Student: The target is the FDX-ACB domain of the phenylalanine--tRNA ligase beta subunit from Mycoplasmoides gallisepticum.

Target sequence: DHYQEVTRDITFQLKNEVDFNSFINVINSFNKLSKWEIISIFDATNQIDTNKTYQPTKYTVRCYLKQGDKTYTTKEINQIFDELIDLMKTKQILI

Starting minibinder: NFLEEEENDGYRYFSSEEIEEMLEELRRKYGGSRAFREVKDIFEGAIEGKFRILRKVLRKLYRYVIEANQ

Tutor: Every structure here is computed, and every gain, loss or tie is an estimate rather than a measurement.

Student: The first round changes the binder's Ile42 to Gln. In the second helix, isoleucine rests against the target's Phe20. What happens?

Tutor: The variant is a far poorer predicted binder, with no reliable pose. A polar amide probably suits that aromatic surface badly. The starting sequence remains the working design.

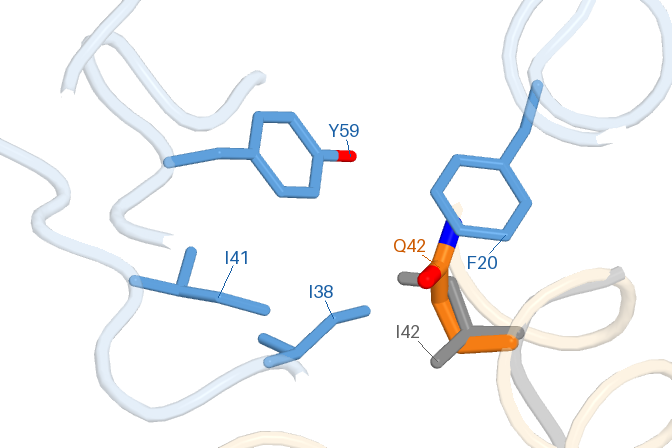
Ile42 to Gln, overlaid on the earlier pose near target Phe20 and Ile38, with the old side chain gray, the new orange and target residues blue. In every panel, a dashed line is a polar contact in that particular model; some don't hold up in repeat predictions, and the text doesn't count them.

Student: What about Ile42 to Ala with Phe51 to Leu? Phe51, in a binder loop, lies against the target's Phe20, Ile24, Trp36 and Ile38.

Tutor: That gives a far poorer predicted binder, which cannot be placed confidently. Both replacements remove hydrophobic bulk, plausibly leaving the patch underfilled, but their effects can't be separated.

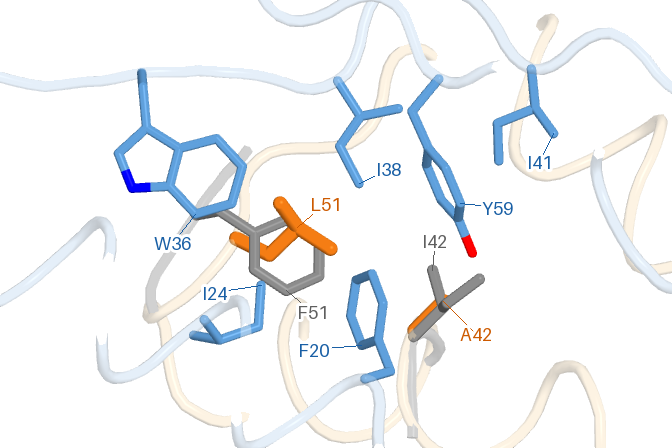
Ile42 to Ala and Phe51 to Leu, overlaid on the earlier pose near target Phe20, Ile24 and Trp36.

Student: And Glu38 to Arg? This second-helix glutamate has no lasting contact with the target.

Tutor: This is a better predicted binder and becomes the working design. Arginine only grazes the target's Gln47, Tyr54 and Thr57, while the binder's Asp41 trades packing on target Phe20 for a hydrogen bond to Asn21. Removing a negative charge near an acidic surface may help.

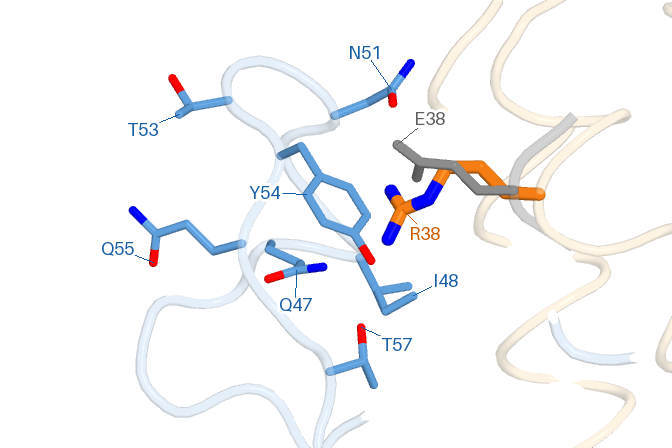
Glu38 to Arg, with target Gln47, Tyr54 and Thr57.

Student: Next come Phe51 to Leu and Arg52 to Ile. Phe51 covers the hydrophobic patch. Arg52 forms backbone hydrogen bonds with the target's Trp36 and Ile38 and a salt bridge with its Glu37, but sits near its positive Lys35.

Tutor: The pair makes a far poorer predicted binder, without a dependable pose. Reduced packing or a branched side chain disturbing the backbone pairing could be responsible. Neither replacement is kept.

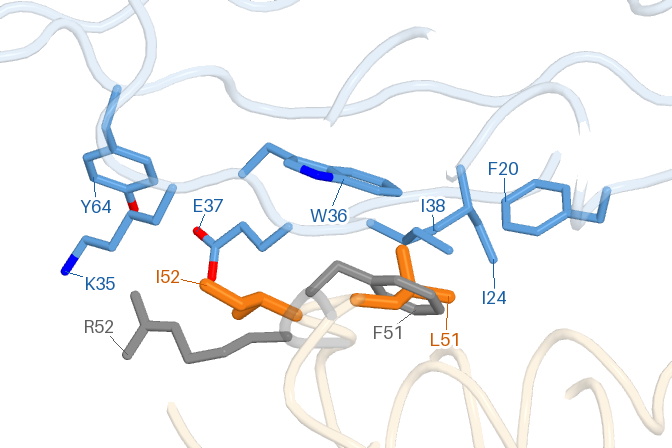
Phe51 to Leu and Arg52 to Ile, overlaid on the earlier pose near target Trp36, Glu37 and Ile38.

Student: Suppose we change that same Arg52 to Ser, along with Tyr64 to Lys? Tyr64, in the third helix, just brushes the target's Gln47.

Tutor: We get a better predicted binder, and both enter the working design. Ser52 keeps the backbone bonds and rests against target Glu37. Lys64 forms a salt bridge with target Asp43, and Val57 now reaches target Ile38. The new charge pair or relief from repulsion by target Lys35 could explain the gain.

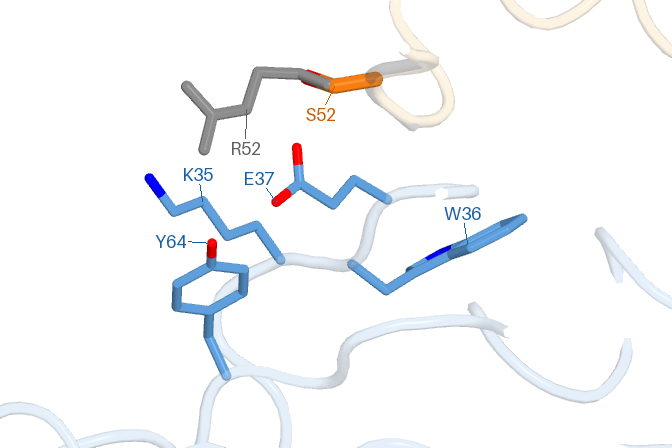
Arg52 to Ser, with target Lys35, Trp36 and Glu37.

Student: How does Asp41 to Lys fare? The aspartate touches the target's Phe20 and Asn21 and hydrogen bonds to Asn21, including its backbone, but lies near the negative Asp19.

Tutor: It is a poorer predicted binder, so Asp41 stays. Lysine still touches target Phe20, and Arg38 gains contact with target Tyr54, but the hydrogen bonds disappear. They seem to matter more than the repulsion.

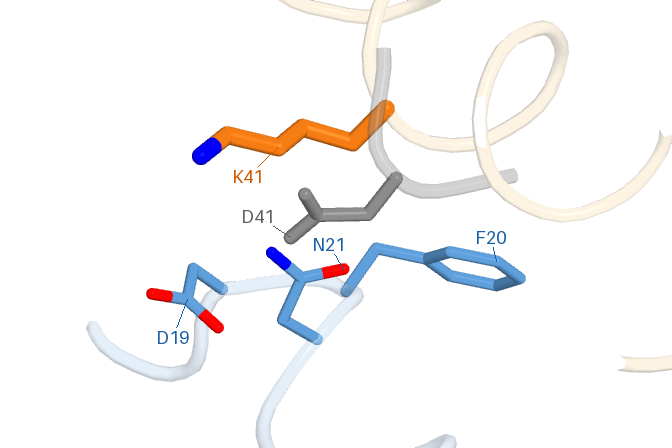
Asp41 to Lys, with target Asp19, Phe20 and Asn21.

Student: Now take Arg38 to Gln with Phe51 to Leu. Arg38 here only skims the target's Asn16, while Phe51 spans its Phe20, Ile24, Trp36 and Ile38.

Tutor: The result is a better predicted binder, and the working design adopts both. Gln38 touches and hydrogen bonds to target Glu17. Leu51 retains only target Ile24 and Trp36, while Ser52 loses its backbone bond to Trp36 and Lys64 its packing on target Asp43. The glutamine's bond may outweigh these losses, though neither replacement is tested alone. Leucine is evidently acceptable in this setting, despite the earlier pairings.

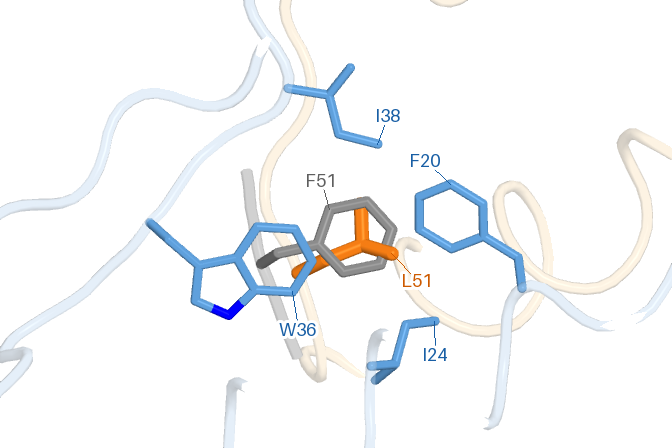
Phe51 to Leu, with target Phe20, Ile24, Trp36 and Ile38.

Student: What of Lys50 to Tyr with Leu51 to Ile? In the loop, Lys50's backbone hydrogen bonds to the target's Asn28, and Leu51 contacts its Ile24 and Trp36.

Tutor: Together they yield a far poorer predicted binder with no trustworthy pose. An added ring or branching near the backbone might distort the loop; either could be responsible.

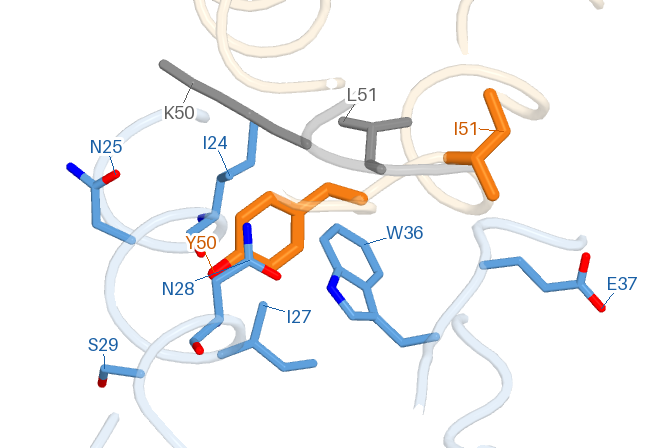
Lys50 to Tyr and Leu51 to Ile, overlaid on the earlier pose near target Ile24, Asn28 and Trp36.

Student: And Asp41 to Arg? Aspartate now hydrogen bonds to the backbone of the target's Phe20 and Asn21, and to Asn21's side chain, still close to its Asp19.

Tutor: Arginine makes a far poorer predicted binder, and no convincing pose emerges. Aspartate probably accepts bonds from exposed backbone NH groups at the start of a target helix. Neither arginine's nor lysine's side chain can do that.

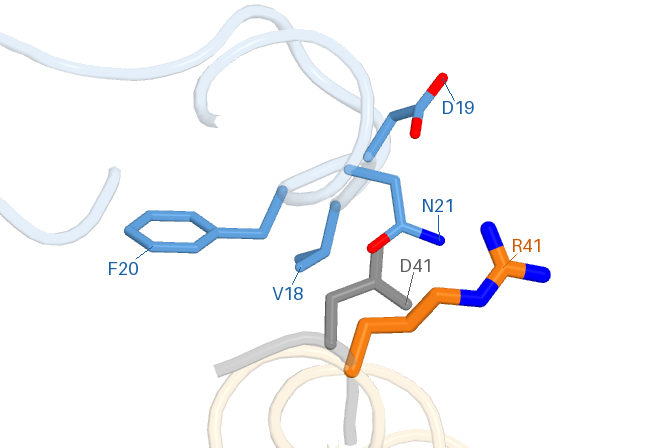
Asp41 to Arg, with target Asp19, Phe20 and Asn21.

Student: Consider Ser52 to Asp with Val57 to Ala. Ser52 touches the target's Glu37 and pairs with its Ile38 backbone. Val57, in the third helix, covers the target strand from Ile38 to Ile41.

Tutor: This combination is a far poorer predicted binder. Asp52 keeps serine's contacts but puts a negative charge beside target Glu37. Ala57 reaches only target Ser40 and Ile41, and Asp41 loses a bond to the target's Asn21 backbone. Repulsion and lost packing may both contribute.

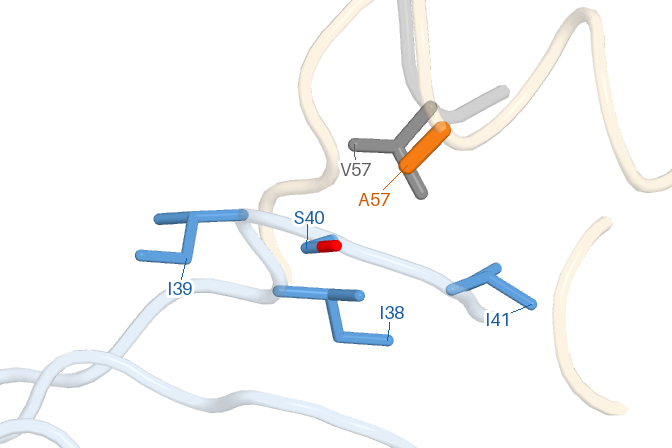
Val57 to Ala, with target Ile38, Ile39, Ser40 and Ile41.

Student: What does Lys50 to Ala do alone? The lysine's contact is that backbone bond to the target's Asn28.

Tutor: It leaves a far poorer predicted binder whose placement is uncertain. Alanine has the same backbone, so the contacts don't explain this.

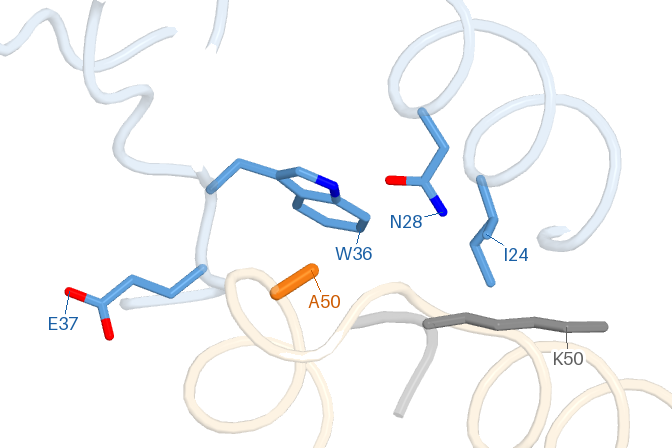
Lys50 to Ala, overlaid on the earlier pose near target Ile24 and Asn28.

Student: How about Lys56 to Arg? This third-helix lysine hardly reaches the target's Ile39.

Tutor: It is an essentially equal predicted binder, and the working design keeps lysine. Arginine makes the same glancing contact, as one might expect for similar charges at the interface's edge.

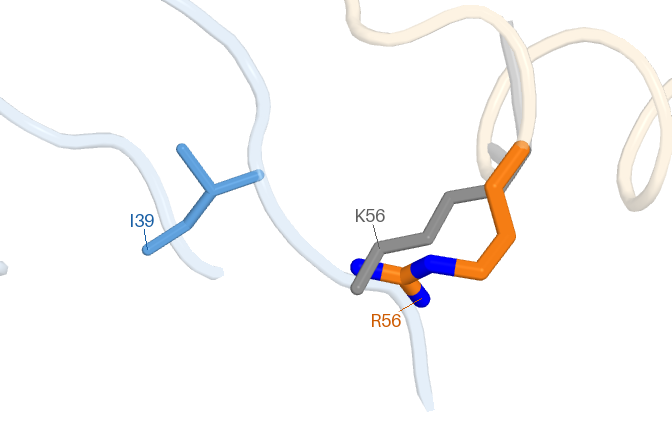
Lys56 to Arg, with target Ile39.

Student: Then Arg34 to Gly with Ile42 to Val? In the second helix, Arg34 leans on the target's Val18, and Ile42 now meets its Phe20, Ile38 and Tyr59.

Tutor: Here we have a far poorer predicted binder, lacking a credible pose. Glycine removes a contacting side chain and may loosen the helix, while valine has less reach. Either could account for it.

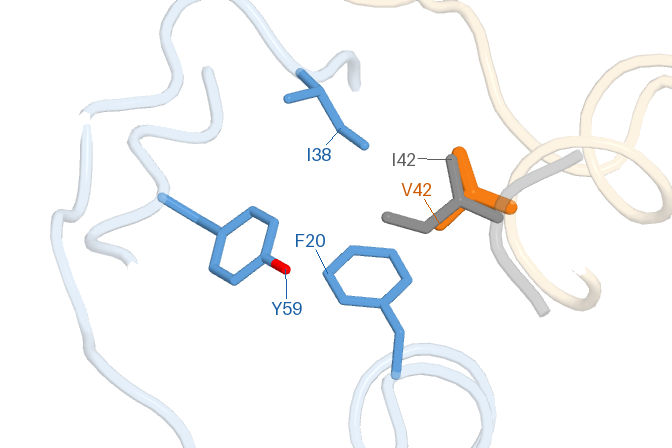
Ile42 to Val, with target Phe20, Ile38 and Tyr59.

Student: What follows from Leu51 to Ile with Leu61 to Phe? Leu51 sits on the target's Ile24 and Trp36, and Leu61, in the third helix, on its Ile41.

Tutor: A far poorer predicted binder. Yet Ile51 adds contacts with target Phe20 and Ile38, and Phe61 adds target Tyr59, which Ile42 stops touching. The ring may crowd Ile42, or Ile51 may strain the loop. More contacts need not mean a better fit.

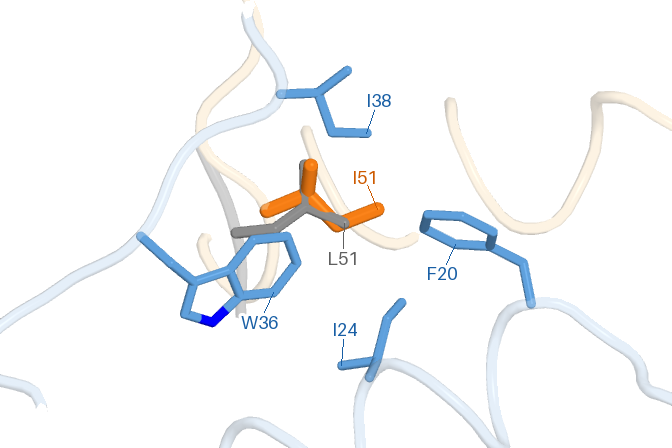
Leu51 to Ile, with target Phe20, Ile24, Trp36 and Ile38.

Student: And Leu51 to Lys, at the same spot on the target's Ile24 and Trp36?

Tutor: Lysine produces a far poorer predicted binder, with no settled pose. Burying a charge against these nonpolar side chains is probably costly.

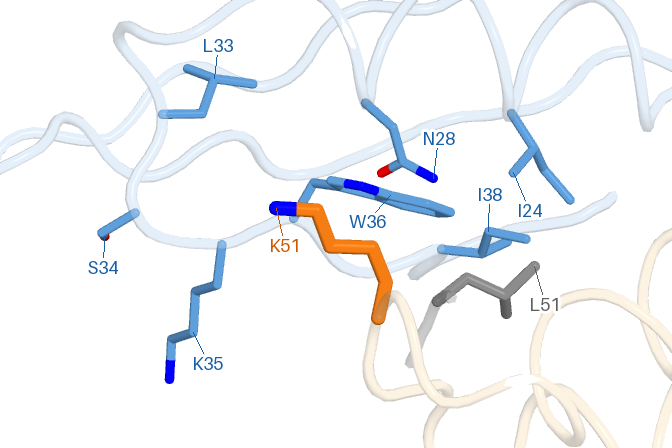
Leu51 to Lys, with target Ile24, Lys35 and Trp36.

Student: What about Val57 to Tyr? Valine lies across the target's Ile38, Ile39, Ser40 and Ile41.

Tutor: That variant is a far poorer predicted binder. Tyrosine touches only target Ile39. Ser52 comes away from target Glu37, and the binder's Leu54 loses both its backbone bond with target Ile38 and its packing on Ile39. The large ring seems to push the loop off the strand.

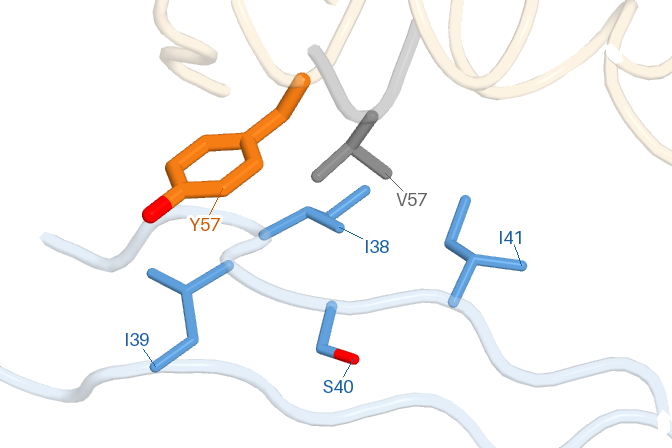
Val57 to Tyr, with target Ile38, Ile39, Ser40 and Ile41.

Student: And Ile53 to Leu? This loop isoleucine rests on the target's Ile38.

Tutor: Even this isomer is a far poorer predicted binder. Leucine still touches target Ile38, but Leu54 loses its backbone bond there, and Leu51 shifts from target Ile24 to Ile38. Isoleucine's branching close to the backbone may help keep this segment extended for pairing.

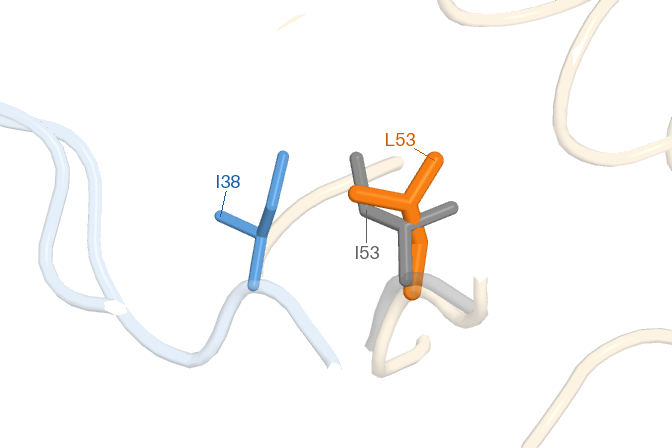
Ile53 to Leu, with target Ile38.

Student: Which design comes out best overall?

Tutor: The working design from round seven, carrying Glu38 to Gln, Phe51 to Leu, Arg52 to Ser and Tyr64 to Lys. It is a far better predicted binder than the start, with a confidently modelled interface.

Final sequence: NFLEEEENDGYRYFSSEEIEEMLEELRRKYGGSRAFRQVKDIFEGAIEGKLSILRKVLRKLYRKVIEANQ

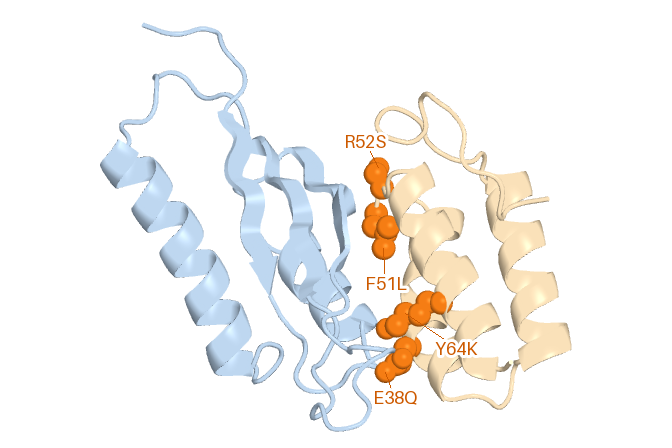
The final complex, with the target pale blue, the binder pale orange and side chains differing from the start as orange spheres.

Student: So what does this target want from a binder?

Tutor: The predictions favor closely fitted hydrophobic side chains around a backbone pairing with the target's Ile38, made by binder residues 52 and 54. They favor isoleucine at 42 against target Phe20, Ile38 and Tyr59, leucine or phenylalanine at 51 against target Ile24 and Trp36, isoleucine at 53, and a compact valine at 57 over the strand. Leu61 covers target Ile41, and Lys50 is worth keeping, although the reason is unclear.

Around this core, they favor a short hydrogen-bond acceptor, Asp41, facing target Phe20 and Asn21. Gln38 toward target Glu17, a small neutral Ser52, and Lys64 toward target Asp43 also appear in the best design, though each arrives with a partner replacement. Position 56 accepts lysine or arginine.

The predictions argue against glutamine at 42, a positive charge at 41 or 51, a bulky ring at 57 and leucine at 53. Less certainly, since these come only from paired replacements, they discourage shrinking 42 or 57, isoleucine at 51, and an acid at 52 beside the target's Glu37.